Interviewer: The target is a HIRAN domain-containing protein from Micrococcales.

Target sequence: MTTRTRVKGSAYAVSDAERARYGGREHLLIAEPDNEADPSAVAAYGKGHRVGYLSTARAASLAPLLAQLPGDAFRVTGSSTTSSTIVLWVDVPKVEPLRRFVRSSA

Starting nanobody sequence: QVQLQESGGGLVQPGGSLRLSCAASGSTFRYYDTGWYRQPPGKQREWVATILRGGKTLYADSVKGRFAISRDNAKNTVYLQMNDLKPEDTAVYYCNANTPRGDSWGQGTQVTVSS

Folding the sequences together gives this model.
Amino acid sequence: MTTRTRVKGSAYAVSDAERARYGGREHLLIAEPDNEADPSAVAAYGKGHRVGYLSTARAASLAPLLAQLPGDAFRVTGSSTTSSTIVLWVDVPKVEPLRRFVRSSA
Amino acid sequence: QVQLQESGGGLVQPGGSLRLSCAASGSTFRYYDTGWYRQPPGKQREWVATILRGGKTLYADSVKGRFAISRDNAKNTVYLQMNDLKPEDTAVYYCNANTPRGDSWGQGTQVTVSS
């Protein structure tokens, strides 16, 4: 199962125009172990472009598990909501089911 | 502000290869994610490949295994090696740098795959 998670704007200014252009129904989650500000950071990408980050708490729990999966990126379902600004959402796997999946795939 | 200039496009037969280059000035590629996008005739611009500032590479499904993106930091240039070209790869190819101040785009280079 998954949980719907907000993609945060982070220290990088991602404009509403960029969220509209690159946001969509599919996003990639990519761990950034070389991120000097937060080595546990997990970025979200849409159509090849960064659209934000997972929260620090969410990223800390997911990044170690994502690192054990094959490939450089983890594909997730995306959505958006719009009011005064565009908010992007991604459906991330819950930690315990993902941990079991990673173990059974090893 | 980074400025981007693409080169290397041209006319090639199906099955052929081309290497596109994207030279940057005003800043260095090692600070930014850099991508290639293409606009086929009569269609919207679509993503092709991205090289992250940390060196990881991402590819659209339609080009995986045929295209390779790389970066030469000494030359401040990003490359797109395109192999096994097909008529559907015909497009104007654009380089993009994902900067904190927004996207910077090159002018584009035409790739035409035709017998």

Designer: Every structure here, and every gain, loss or lack of change, is a computed estimate rather than a measurement.

Interviewer: Numbering sequentially along each chain, the first variant has N96→Y and D103→S in the binder's CDR3. N96 has no steady contact, while D103 hydrogen-bonds to the target's Y22 and H49, near its like-charged E18. What happens?

Designer: Predicted affinity falls sharply. Y96 reaches the target's H49 and G48 backbone, but S103 only grazes H49. Losing the aspartate's hydrogen bonds may outweigh those additions, though either swap could be responsible.

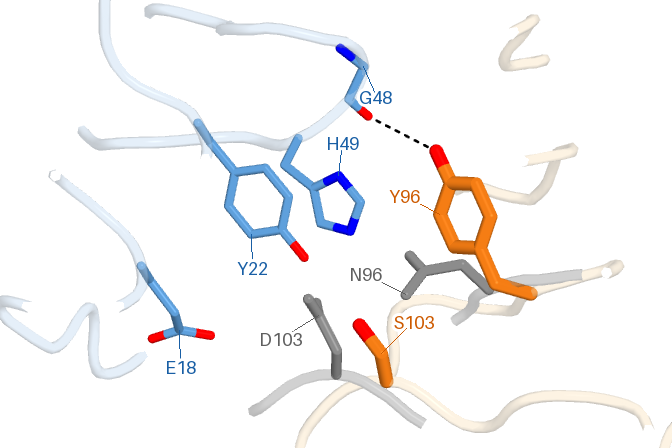
N96→Y and D103→S beside target E18, Y22, G48 and H49, with old side chains gray, new ones orange and target residues blue. These views use one predicted model apiece and draw its polar contacts as dashes; the text goes by what most predictions agree on, which may be fewer bonds.

Interviewer: What about L52→I with N98→R? L52, in CDR2, rests against the target's I30 and Y45, and N98, in CDR3, packs and hydrogen-bonds with its H49.

Designer: The modelled interaction gets weaker. I52 keeps both partners, while R98 trades H49 for a salt bridge to target E18, and binder Y37 leaves target Y22. The new charge pair may be poor compensation.

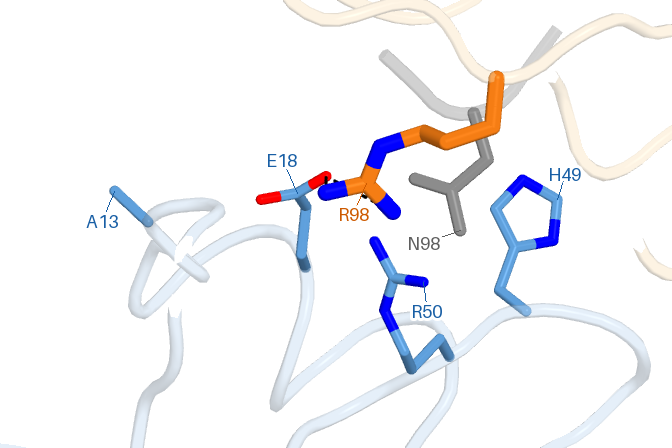
N98→R with target A13, E18, H49 and R50.

Interviewer: And L52→F alone, at that same contact with target I30 and Y45?

Designer: That is expected to reduce affinity greatly. No reliable binding arrangement emerges, so I can only infer that the ring is too bulky there.

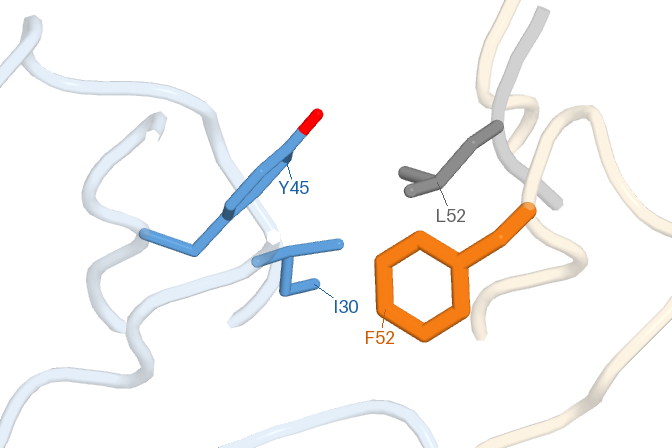
L52→F with target I30 and Y45.

Interviewer: Also in CDR2, L58 lies against the target's L28, I30 and Y45. How does L58→I fare?

Designer: Predicted affinity rises, and this becomes the current lead. I58 touches the same three residues, and binder D103 gains a salt bridge to target R21. Isoleucine branches closer to the backbone, which may fit this hydrophobic patch better.

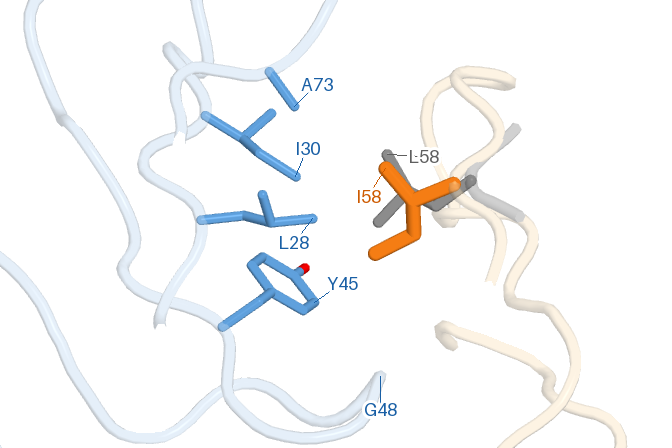
L58→I with target L28, I30, Y45, G48 and A73.

Interviewer: Suppose I58→R puts an arginine on that patch.

Designer: The modelled interaction becomes far weaker, with no dependable placement of the binder. Burying a charge against those nonpolar side chains is probably costly.

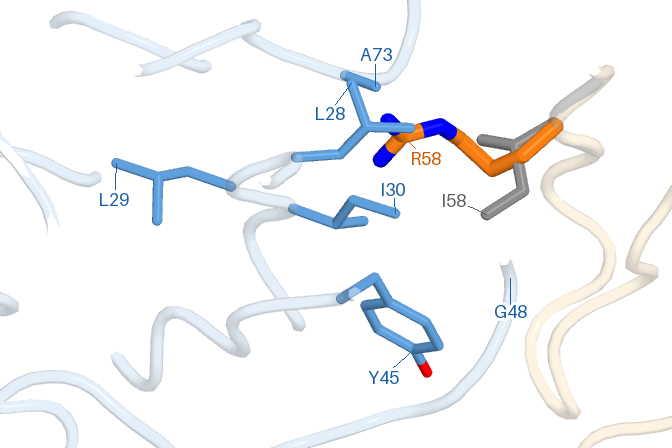
I58→R laid onto the earlier design's pose, with target L28, I30 and Y45.

Interviewer: How about L52→P with G102→P? L52 touches target I30 and Y45, while G102, in CDR3, just brushes target E18.

Designer: The pair is expected to reduce affinity. P52 retains only Y45, and P102 has no steady partner. Binder R101 gains a salt bridge to target E18, but binder R53 loses one to target E32, and binder D33 and Y37 lose packing. Proline's rigidity may distort either loop.

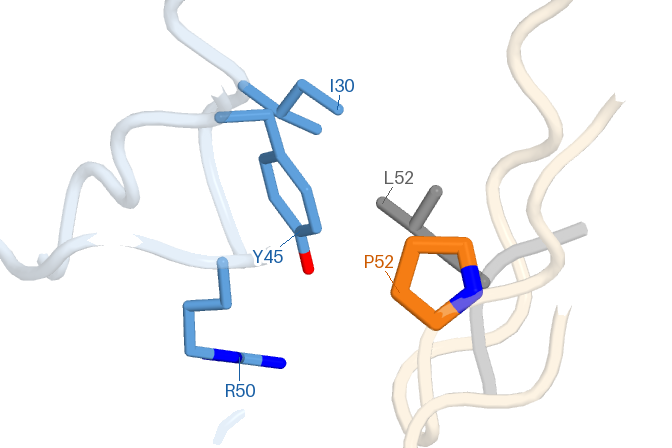
L52→P with target I30, Y45 and R50.

Interviewer: Take K56→Y with D103→V. K56, in CDR2, packs against target I30 and D72 and hydrogen-bonds to the A31 backbone. D103 bonds with target R21, Y22 and H49.

Designer: Predicted affinity drops steeply. Y56 sits on target D72 and A73, away from I30, and V103 hardly reaches E18 and H49. Binder D61 also loses its salt bridge to target R75. Valine cannot replace the aspartate's polar bonds, which plausibly explains part of the loss.

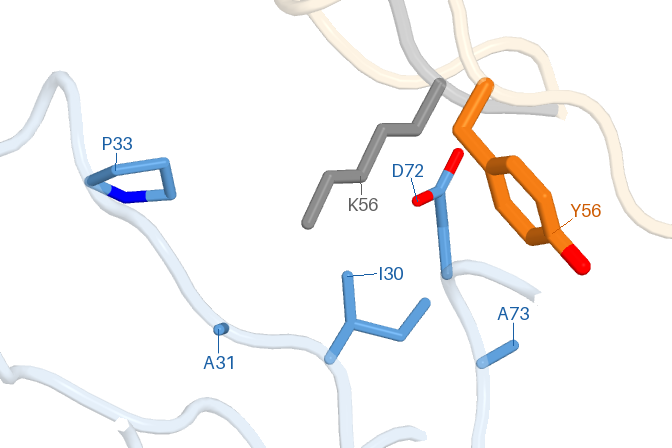
K56→Y with target I30, A31, P33, D72 and A73.

Interviewer: F29, in CDR1, has no lasting contact with the target. What does F29→L do?

Designer: Predicted affinity is essentially unchanged, and the swap isn't kept. L29 makes no steady contact either. Binder D103 loses its salt bridge to target R21, suggesting that this bridge is not decisive.

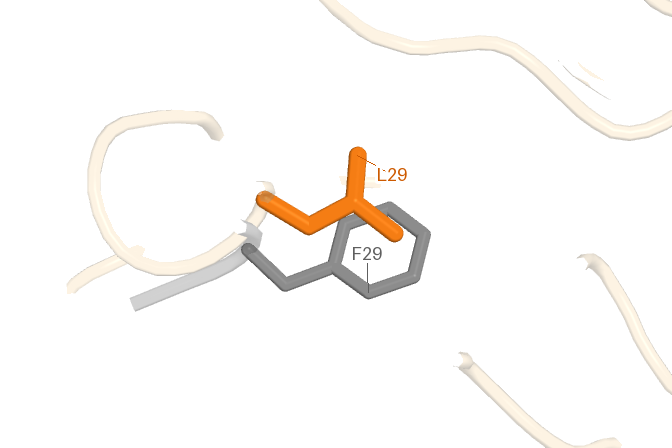
F29→L, with no target residue close enough to draw.

Interviewer: And G102→T with D103→E? The glycine skims target E18, and the aspartate holds target R21, Y22 and H49.

Designer: The modelled interaction stays about level, so the current lead stands. T102 has no steady contact, E103 keeps only the Y22 hydrogen bond, and binder R53 loses its bridge to target E32. The contacts don't explain why that costs so little.

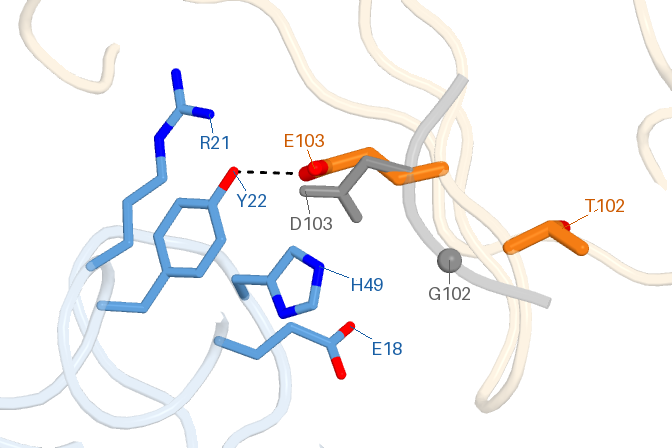
G102→T and D103→E with target E18, R21, Y22 and H49.

Interviewer: Consider D33→E with K56→Y. D33, in CDR1, packs and hydrogen-bonds with target Y45 and forms a salt bridge to target R50. K56 touches target I30, A31 and D72.

Designer: A large fall in affinity is predicted, and the complex has no trustworthy arrangement. Glutamate may be too long for the aspartate's site, but Y56 has now featured in two heavy losses, so the blame is unclear.

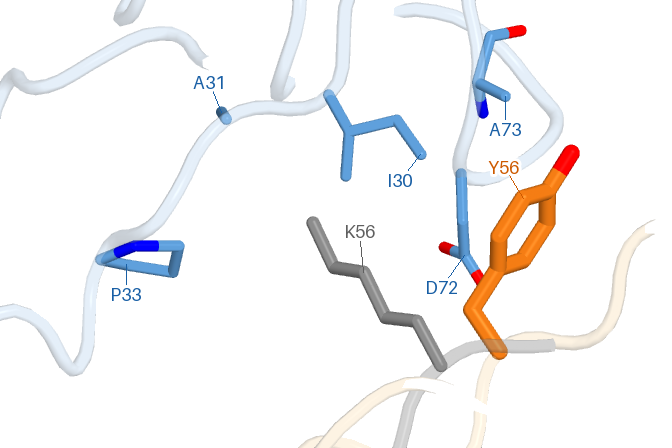
K56→Y with target I30, A31, P33, D72 and A73.

Interviewer: What if L52→T accompanies D103→E? Again, L52 contacts target I30 and Y45, and D103 bonds with target R21, Y22 and H49.

Designer: Together they are expected to enhance affinity, and both enter the current lead. T52 touches only Y45. E103 keeps the R21 bridge and Y22 hydrogen bond, and packs against Y22 and H49. A compact residue may suit 52, and a longer acid may settle better at 103, but neither swap appears alone.

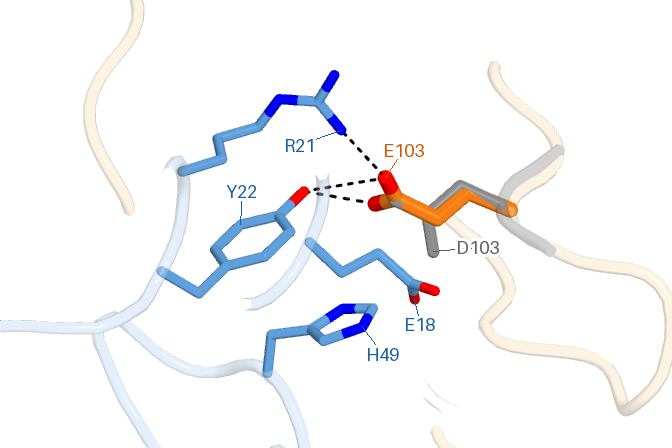
D103→E with target E18, R21, Y22 and H49.

Interviewer: Now Y31→P with K56→I. Y31, in CDR1, has no steady partner, while K56 lies against target I30 and D72 and bonds to the A31 backbone.

Designer: The modelled interaction gets stronger, and both swaps are carried forward. I56 keeps I30 and D72 without the hydrogen bond, P31 makes no steady contact, and binder E103 stops packing on target Y22. Isoleucine may suit the nonpolar I30, or proline may steady CDR1.

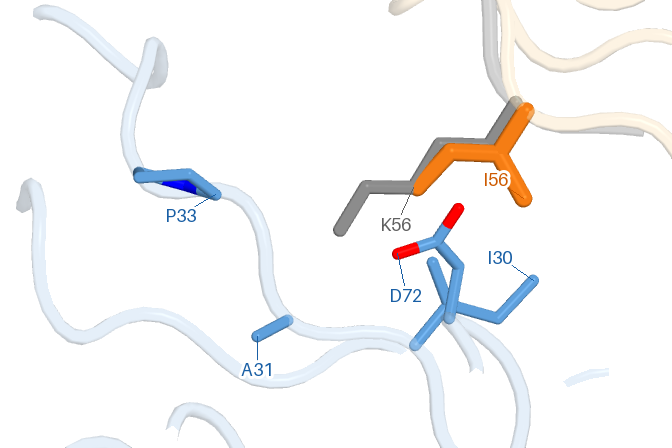
K56→I with target I30, A31, P33 and D72.

Interviewer: How do R53→Q and I56→F do? In the current lead, CDR2's R53 hydrogen-bonds to target Y12 and Y53 and bridges to E32, near the like-charged R50. I56 contacts target I30 and D72.

Designer: Predicted affinity falls. Q53 holds only Y12, while F56 adds target P33 to its contacts. The missing salt bridge and hydrogen bond may matter more than the extra packing, or the ring may fit poorly.

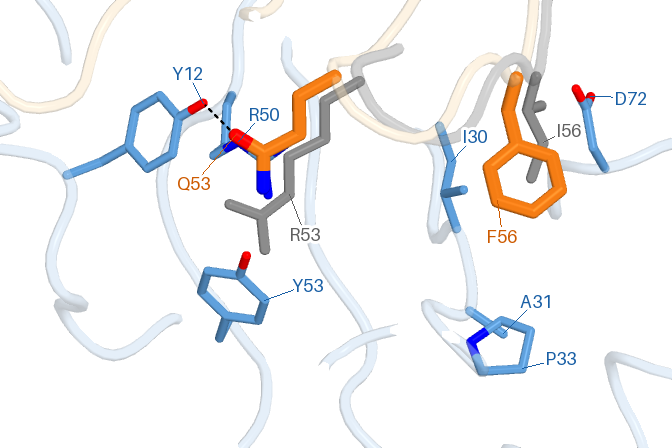
R53→Q and I56→F with target Y12, I30, P33, R50, Y53 and D72.

Interviewer: What of D33→L with N98→E? D33 engages target Y45 and R50, and N98 now packs on target Y12 and H49, hydrogen-bonding to the latter.

Designer: This variant is expected to reduce affinity severely. The binder docks differently, with L33 against target I30, Y45 and G48, and E98 on Y45 and bridging to R50. Moving the acid to another loop apparently fails to preserve the original fit.

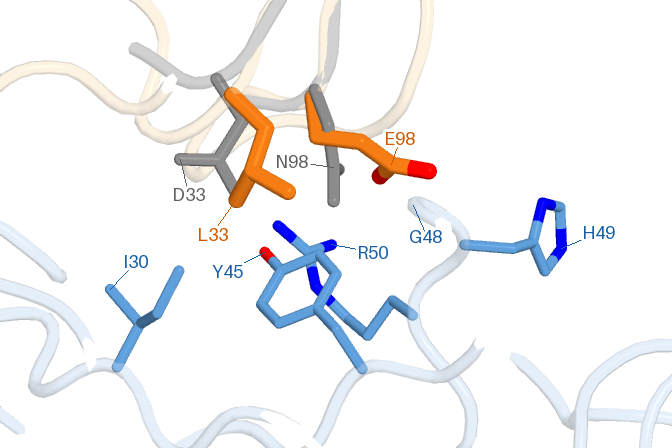
D33→L and N98→E with target I30, Y45, G48, H49 and R50, the old binder laid onto the new pose.

Interviewer: And N98→Q alone, lengthening the amide that meets target Y12 and H49?

Designer: Predicted affinity holds about steady, so N98 stays. Q98 keeps the H49 contacts and exchanges Y12 for packing and a backbone hydrogen bond at target R50. Either amide seems able to serve H49.

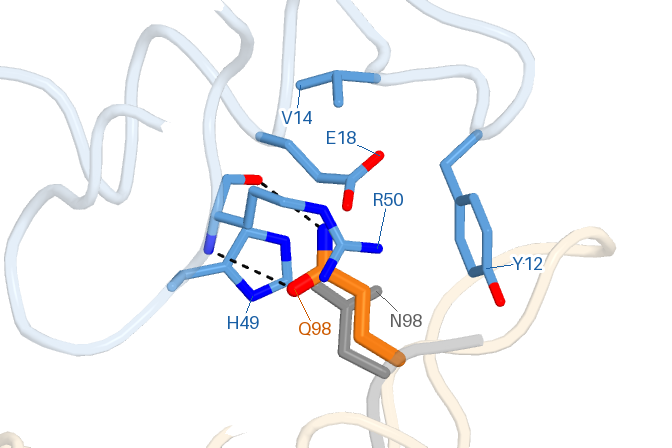
N98→Q with target Y12, V14, E18, H49 and R50.

Interviewer: Then there is D33→N with N96→H. D33 holds target Y45 and R50, and N96 has no regular contact.

Designer: The modelled interaction weakens. N33 keeps Y45 and adds target I30 but lacks the R50 salt bridge, while H96 packs on target H49. The binder shifts, and its T50 loses a hydrogen bond to the target's G48 backbone. The acid may help fix the binder's position, though H96 could also displace it.

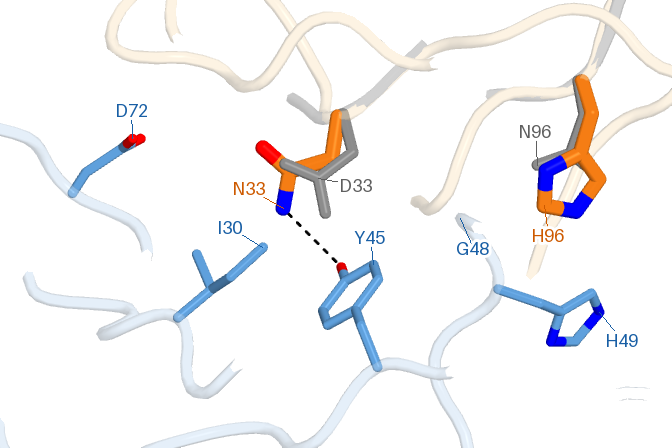
D33→N and N96→H with target I30, Y45, G48, H49 and D72, the old binder laid onto the new pose.

Interviewer: What about I56→R with T99→I? I56 rests on target I30 and D72, and CDR3's T99 only grazes target Y12.

Designer: Down goes predicted affinity. R56 keeps both contacts and regains the hydrogen bond to the target's A31 backbone. I99 has no steady partner, and binder N98 leaves target Y12. Position 56 may prefer a compact nonpolar residue, or I99 may unsettle CDR3.

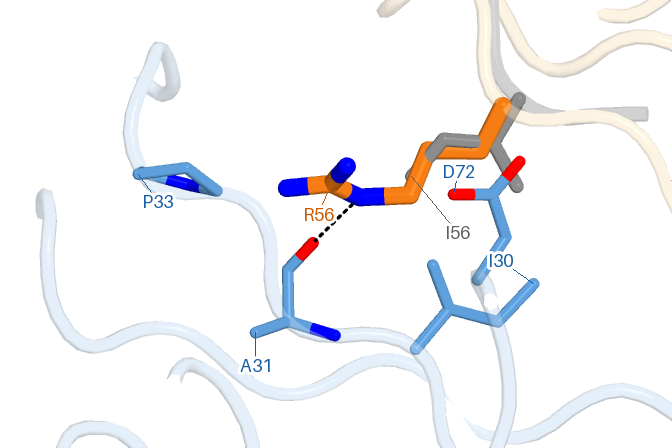
I56→R with target I30, A31, P33 and D72.

Interviewer: And R53→A with I58→F? R53 bonds with target Y12, E32 and Y53, while I58 covers target L28, I30 and Y45.

Designer: These swaps are expected to reduce affinity. A53 loses all those bonds, while F58 keeps its patch and adds target G48. Removing the arginine is a likely cost, although the ring may contribute.

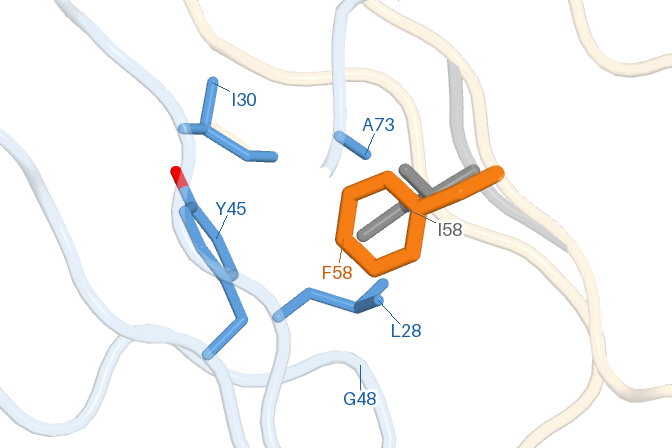
I58→F with target L28, I30, Y45, G48 and A73.

Interviewer: Which design comes out best overall?

Designer: The one carrying Y31→P, L52→T, K56→I, L58→I and D103→E. Its predicted affinity is far above the starting design's, and its interface is modelled with confidence.

Final sequence: QVQLQESGGGLVQPGGSLRLSCAASGSTFRPYDTGWYRQPPGKQREWVATITRGGITIYADSVKGRFAISRDNAKNTVYLQMNDLKPEDTAVYYCNANTPRGESWGQGTQVTVSS

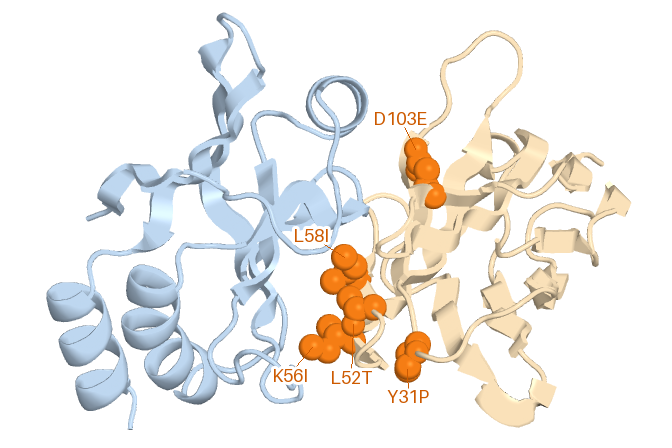
The whole final complex, with the target pale blue, the binder pale orange and side chains that differ from the start as orange spheres.

Interviewer: So what does this target want from a binder?

Designer: The predictions favor compact, branched side chains on the target's L28, I30 and Y45 patch: isoleucine at binder 58 and 56, and threonine at 52. Only the gain at 58 comes from a single swap.

Around that patch, they favor binder D33 against target Y45 and R50, and binder R53 reaching target Y12, E32 and Y53. They also favor an amide at 98 for target H49, and an acid at 103 for target R21, Y22 and H49. Binder Y37, W47 and T50 hold the target's K47 and G48 loop, and binder D61 pairs with target R75, though no variant changes them.

The clearest things to avoid are phenylalanine at 52 and arginine at 58. Rings at 56, bulkier residues at 96, replacing D33 or R53, and removing the acid at 103 all accompany predicted losses, but only in paired swaps. Extra contacts alone do not reliably raise predicted affinity when existing polar bonds are lost.